The target was a colicin E3/pyocin S6 family cytotoxin from Paraburkholderia.

Target sequence: MATLNAGGNGGDGRQTNPSKADSPVWQGLNNAGKGIKTDGQLFYEWDYTHSDIEVYNKRGEHLGSMDPVTGQIYKPAVRGRTLNR

Starting nanobody, numbered sequentially along the chain: QVQLVESGGGLVQAGGSLRLSCAASGSEVSSYLPGWYRQAPGKQRELVAAILPSGTIVYADSVKGRFTISRDNAKNTVYLQMNSLKPGDTAVYYCNLNKLSDRGTENYWGQGTQVTVSS

Co-folded model of the target and the binder:
Amino acid sequence: MATLNAGGNGGDGRQTNPSKADSPVWQGLNNAGKGIKTDGQLFYEWDYTHSDIEVYNKRGEHLGSMDPVTGQIYKPAVRGRTLNR
Amino acid sequence: QVQLVESGGGLVQAGGSLRLSCAASGSEVSSYLPGWYRQAPGKQRELVAAILPSGTIVYADSVKGRFTISRDNAKNTVYLQMNSLKPGDTAVYYCNLNKLSDRGTENYWGQGTQVTVSS
């Protein structure tokens, strides 16, 4: 049976729209200033509009969106979107 | 297609240890972001551990310091080492492989393996 993403049913393929405080993924990342988080190689920005995590490389290029409850990548990169830091 | 088979679950006394395995076939685990999730009866499936795109690992707060996710690309297998088990860890544990491509996302789930921790 093709499975639904257990965390991905929240209106755009995700389970829920949590706050940052309720995101185990976000809470597990390190602060990088200006409300940006990092794991030492990539950068993460909370998207208040969609309640998800935007993922960027070191050059600030968007790589996709991450489900903040599951840590799964669920939306592709948006061409031209960049991280300002 | 990618198939995932979890093993290593069972009954264990509180304070004990188990190692879960997730054997993949049909593709290489190195091409995916692996994760472990669990679901107790009447509850939603929750994150246990996941490897982020950079290779950095995120754990649920309730398991930090006790559980370790790892993978062995040569064996095409993802592991979850569970130490200092508590009755609250009782759940069905699921392995997931996740990948983003230009055509959308790929998600593969195993059938799950039961872990029961007795007091």
């Amino acid at each position: 049976m093709a499975t639904l993403n257990a965390g991905g049913n929240g209106g755009d393929g995700r389970q829920t729209n949590p706050s940052k405080a309720d995101s185990p993924v976000w809470q597990g990342l390190n602060n990088a200033g200006k409300g940006i988080k990092t794991d030492g190689q990539l950068f993460y920005e909370w998207d208040y509009t969609h309640s998800d995590i935007e993922v960027y490389n070191k050059r600030g290029e968007h790589l996709g969106s991450m489900d903040p409850v599951t840590g799964q990548i669920y939306k592709p990169a948006v061409r031209g979107r960049t991280l300002n830091r | 297609q990618v198939q995932l088979v979890e093993s290593g679950g069972g009954l264990v006394q509180a304070g004990g240890s188990l190692r879960l395995s997730c054997a993949a076939s049909g593709s290489e685990v190195s091409s995916y972001l692996p994760g472990w999730y669990r679901q107790a009866p009447g509850k939603q499936r929750e994150l246990v551990a996941a490897i982020l795109p950079s290779g950095t690992i995120v754990y649920a707060d309730s398991v930090k310091g006790r559980f370790t996710i790892s993978r062995d690309n040569a064996k095409n297998t993802v592991y979850l080492q569970m130490n200092s088990l508590k009755p609250g860890d009782t759940a069905v544990y699921y392995c997931n492989l996740n990948k983003l491509s230009d055509r959308g996302t790929e998600n593969y789930w195993g059938q799950g393996t039961q872990v029961t921790v007795s007091s």

All structures and effects described here are computed predictions, and none was measured in an experiment.

The first round made S54G in CDR2, and predicted affinity increased. Ser54 had hydrogen-bonded to target Asp39 and rested against target Gln41 and Leu42. Glycine reached Asp39 through its backbone instead, and the pose shifted, bringing binder Tyr37, Leu47 and Leu52 against target Gln72, Thr70 and Leu29, respectively. Removing the side chain probably let the nanobody settle more closely. This design became the template.

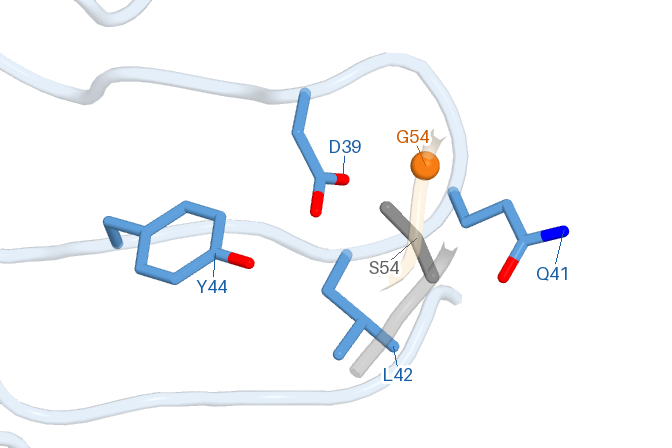
S54G beside target Asp39, Gln41 and Leu42, with the old side chain in gray, the new one in orange and target residues in blue. The close-ups each come from a single predicted structure, whose polar contacts are dashed; a bond that most other predictions lack is treated as absent in the text.

N98S, in CDR3, decreased predicted affinity. Asn98 had lain against target Gln72 and hydrogen-bonded to the backbone of target Ile73. With serine, the complex could not be modelled reliably, so one can only suspect that the shorter side chain lacked the reach.

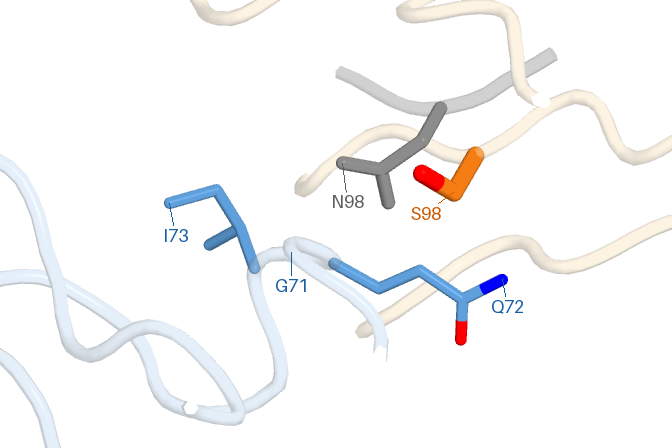
N98S with target Gly71, Gln72 and Ile73.

With P53L in CDR2, predicted affinity stayed about level. Leucine kept the proline's contact with target Leu42 and added target Leu63. As the pose moved, binder Leu52 traded target Leu29 for Gly71. The extra hydrophobic contact brought no net benefit, and proline stayed.

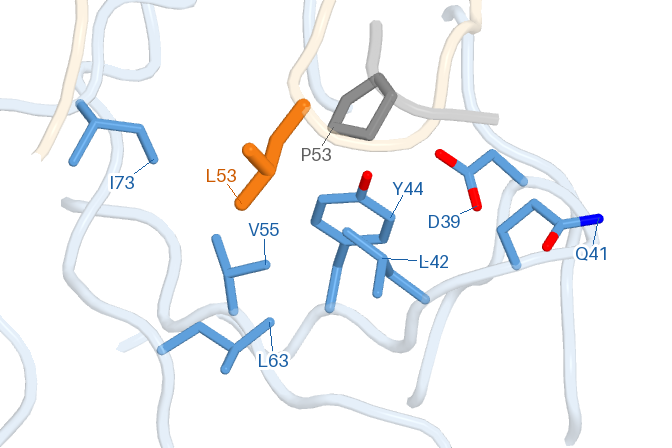
P53L near target Leu42 and Leu63.

G54P caused a large decrease in predicted affinity. Gly54 had bonded to target Asp39 through its backbone, while the proline variant gave no trustworthy binding mode. Proline has no amide hydrogen and restricts backbone angles, either of which could have disrupted this part of the loop.

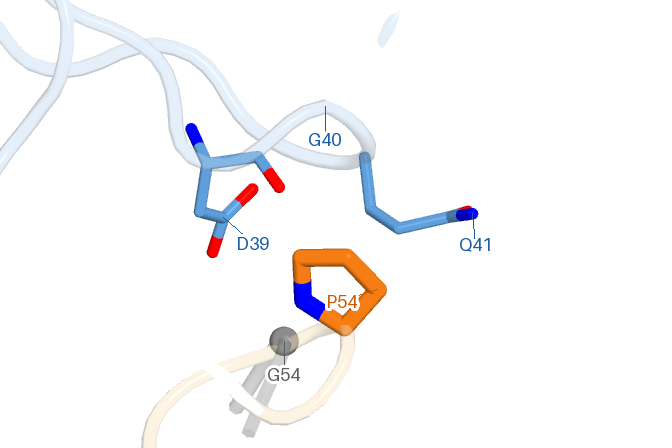
G54P next to target Asp39, Gly40 and Gln41.

Predicted affinity decreased with N107V in CDR3. Asn107 had only grazed target Gln72 in this template, and valine touched target Leu4 instead. Since the asparagine hydrogen-bonded to Gln72 in other models, including the starting one, a polar group may suit this spot better.

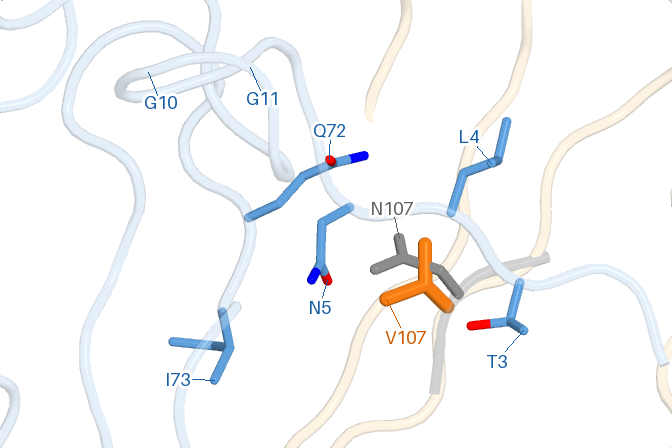
N107V with target Leu4 and Gln72.

L100I, also in CDR3, left predicted affinity essentially unchanged. Both isomers nestled against target Leu63 and Ile73, while binder Val58 swapped target Gly28 for Val25. This greasy patch seemed to accept either branching pattern, and the template kept leucine.

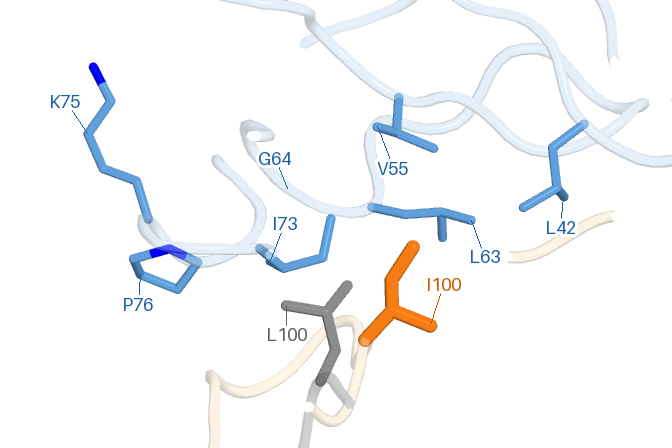
L100I against target Leu63 and Ile73.

The next round tried N98Q, and predicted affinity increased sharply. Glutamine retained the asparagine's contact with target Gln72 and its bond to the Ile73 backbone, and also bonded to the backbone of target Gly71. In the adjusted pose, binder Tyr37 gained a hydrogen bond to Gln72, and binder Val58 met target Val25. One extra methylene apparently put the amide within better reach of the target's main chain, consistent with the loss seen for serine. The template now carried S54G/N98Q.

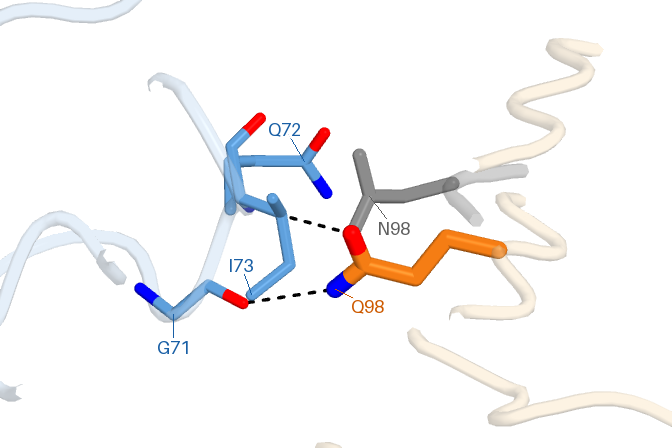
N98Q alongside target Gly71, Gln72 and Ile73.

A steep decrease in predicted affinity followed L100T. Threonine still touched target Ile73 but no longer Leu63. Binder Gln98 also lost its bond to target Gly71, and binder Val58 and Thr105 lost their contacts with target Val25 and Ile73. Given that isoleucine was tolerated, position 100 probably needed a sizeable nonpolar side chain to hold CDR3 in place.

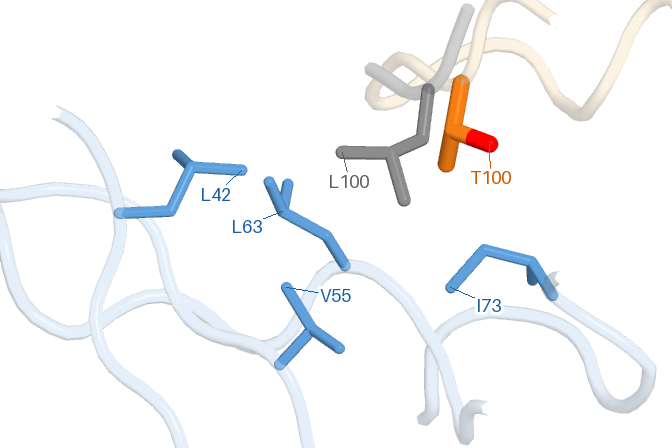
L100T near target Leu63 and Ile73.

T105Y in CDR3 decreased predicted affinity. Like threonine, tyrosine leaned on target Ile73, and it added a hydrogen bond to target Gln72. Across the interface, however, binder Gly54 lost its bond to target Asp39. Accommodating the bulky ring may have cost more than the new bond returned.

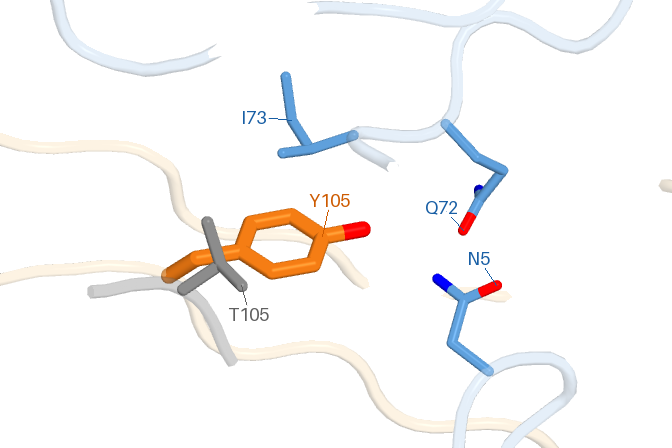
T105Y with target Gln72 and Ile73.

For T105P, predicted affinity decreased as well. Proline preserved the contact with target Ile73 and added target Pro76, so the contacts did not explain the loss. Strain in the CDR3 backbone was one possibility.

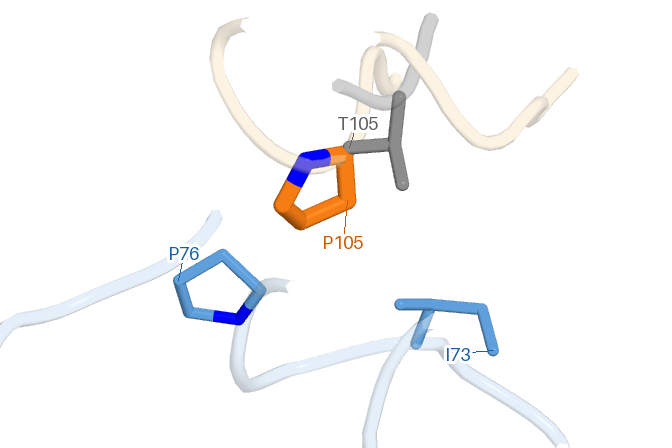
T105P beside target Ile73 and Pro76.

T105S made no appreciable difference to predicted affinity. Serine touched target Ile73 just as threonine had, suggesting that the methyl group mattered little and that a small hydroxyl-bearing residue sufficed. Thr105 remained in the template.

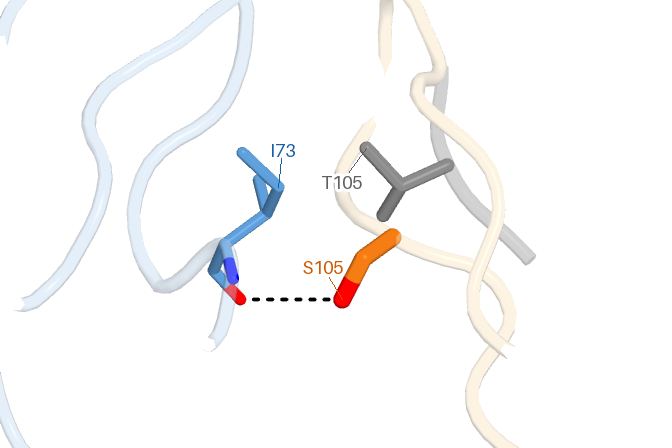
T105S next to target Ile73.

Back in CDR2, L52F increased predicted affinity. Leucine had contacted target Leu29 and Asp39, whereas the phenyl ring spanned target Val25, Asp39, Tyr44 and Met66. Binder Thr56 gained a hydrogen bond to target Asn30 and a main-chain pairing with Asp39, although binder Leu47 left target Pro24. The larger ring likely filled this mostly hydrophobic hollow better, and the change joined the template.

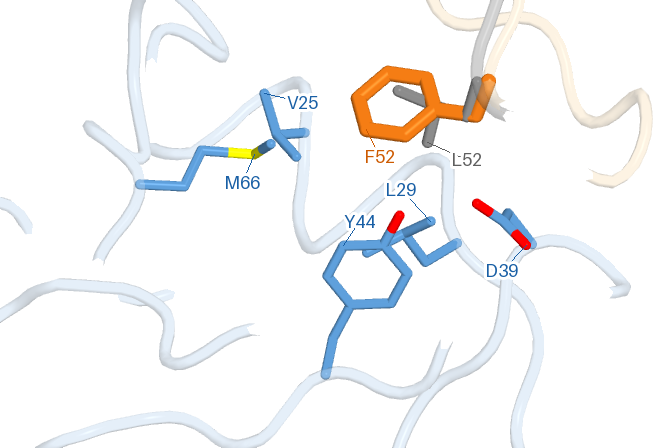
L52F among target Val25, Leu29, Asp39, Tyr44 and Met66.

Predicted affinity decreased when P53Q was introduced. Glutamine kept the proline's contacts with target Gln41 and Leu42 and added a backbone hydrogen bond to target Asp39. Binder Phe52 also picked up target Leu29, and binder Asp102 was no longer close to the like charge of target Glu61. None of that accounted for a loss. Since leucine had been tolerated earlier, a polar side chain beside Leu42 may have been the problem.

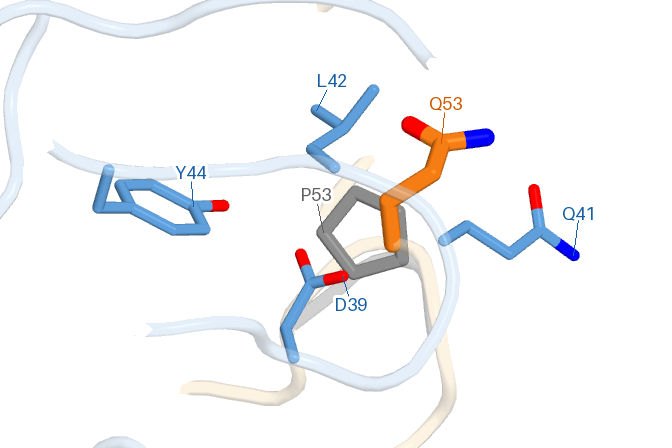
P53Q with target Asp39, Gln41 and Leu42.

The CDR2 change T56V held predicted affinity roughly steady. Valine preserved the contacts with target Leu29 and Asp39 but lacked the threonine's hydrogen bonds to Asn30 and the Asp39 backbone. Binder Gly54 lost its bond to Asp39 too. These bonds evidently added little on balance, perhaps because water could replace them, and the shape shared by the two residues may have mattered more. Threonine was retained.

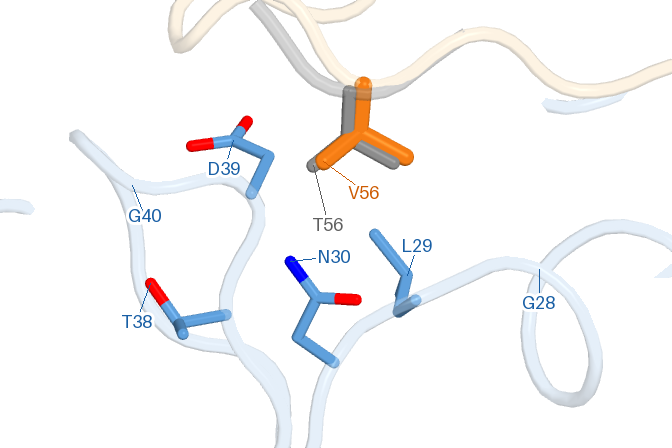
T56V near target Leu29, Asn30 and Asp39.

After L33M in CDR1, predicted affinity was much as before. Leucine had just brushed target Met66, and methionine made similarly faint contact with Met66 and Gly71. Elsewhere, binder Gln44 reached target Ala6 and Gln15, the backbone of binder Arg45 bonded to Gln15, and binder Pro53 left target Gln41. Position 33 looked peripheral, and the change was not carried forward.

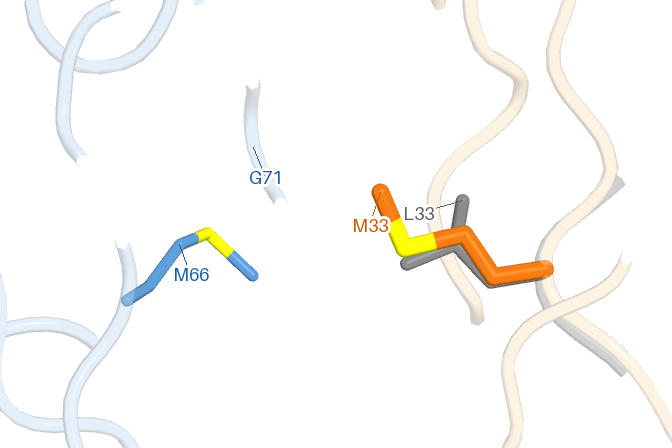
L33M with target Met66 and Gly71.

F52H decreased predicted affinity greatly. Histidine stayed on target Val25 but gave up Asp39, Tyr44 and Met66, instead touching target Thr70 and bonding to its backbone. The pose shifted so that binder Pro53 moved from target Gln41 and Leu42 onto the vacated residues, and binder Gly54 lost its bond to Asp39. The polar ring seemed to favor a hydrogen-bond partner over the hollow, pulling CDR2 out of register.

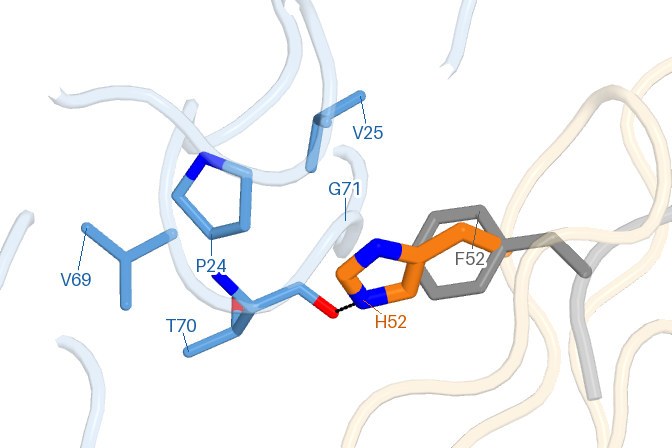
F52H near target Val25 and Thr70, with the old binder laid onto the new pose.

With G54Q, the decrease in predicted affinity was also large. Glutamine lay against target Gly40 without the glycine's backbone bond to Asp39, and binder Thr56 lost its bond to target Asn30 and its main-chain pairing with Asp39. New contacts from binder Gln44, Phe52 and Pro53 did not compensate. T56V had shed the same bonds at little cost, so crowding or an unfavorable backbone shape was the likelier cause, in keeping with glycine also outperforming serine and proline.

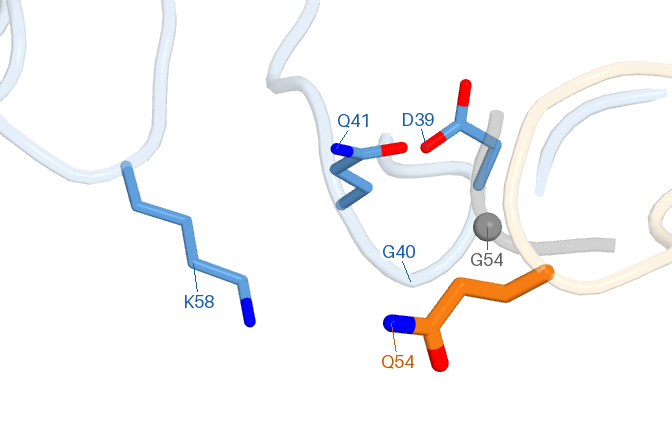
G54Q beside target Asp39, Gly40 and Gln41.

F52A led to a decrease in predicted affinity. Of the ring's partners, alanine reached only target Val25. The nanobody repositioned, with its Pro53 covering target Tyr44 and Met66 and its Asp102 backbone bonding to target Asn57, while binder Tyr37 lost its bonds to target Thr70 and Gln72. The loss was milder than with histidine, suggesting that leaving the hollow underfilled cost less than offering it a polar ring.

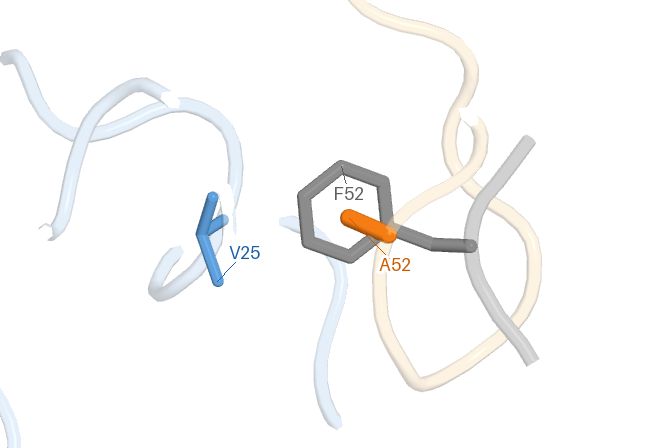
F52A near target Val25, with the old binder laid onto the new pose.

The best design overall was L52F/S54G/N98Q, with a confidently modelled interface and a large increase in predicted affinity over the starting nanobody.

Final sequence: QVQLVESGGGLVQAGGSLRLSCAASGSEVSSYLPGWYRQAPGKQRELVAAIFPGGTIVYADSVKGRFTISRDNAKNTVYLQMNSLKPGDTAVYYCNLQKLSDRGTENYWGQGTQVTVSS

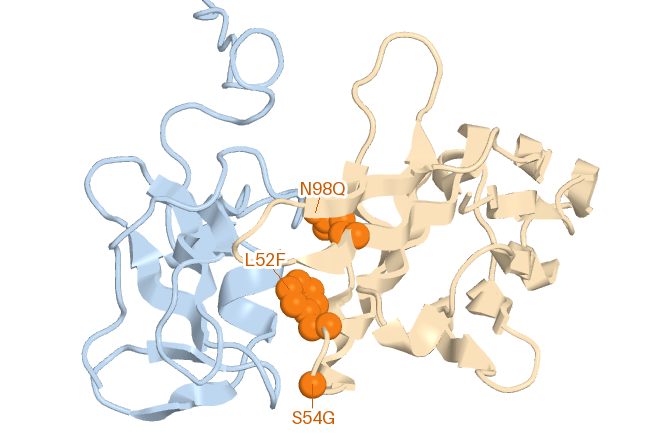
The whole final complex, with the target in pale blue, the binder in pale orange and the side chains changed by L52F/S54G/N98Q as orange spheres.

For this target, the predictions favored two anchoring regions. In CDR2, they preferred a large nonpolar ring at binder position 52 against target Val25, Tyr44 and Met66, proline or leucine at 53 beside target Leu42, and glycine at 54 next to target Asp39. Position 56 accepted threonine or valine.

In CDR3, they favored glutamine at binder position 98, long enough to bond to the backbone of target Gly71 and Ile73, and leucine or isoleucine at 100 against target Leu63 and Ile73. Threonine or serine suited 105. Binder Tyr37, Asn96 and Asn107 supplied hydrogen bonds around target Gln72, though only Asn107 was varied.

The substitutions to avoid, according to the models, were histidine or alanine at binder position 52, glutamine at 53, anything larger than glycine at 54, serine at 98, threonine at 100, tyrosine or proline at 105, and valine at 107. An added contact or hydrogen bond was not enough to increase predicted affinity unless the side chain also suited its surroundings.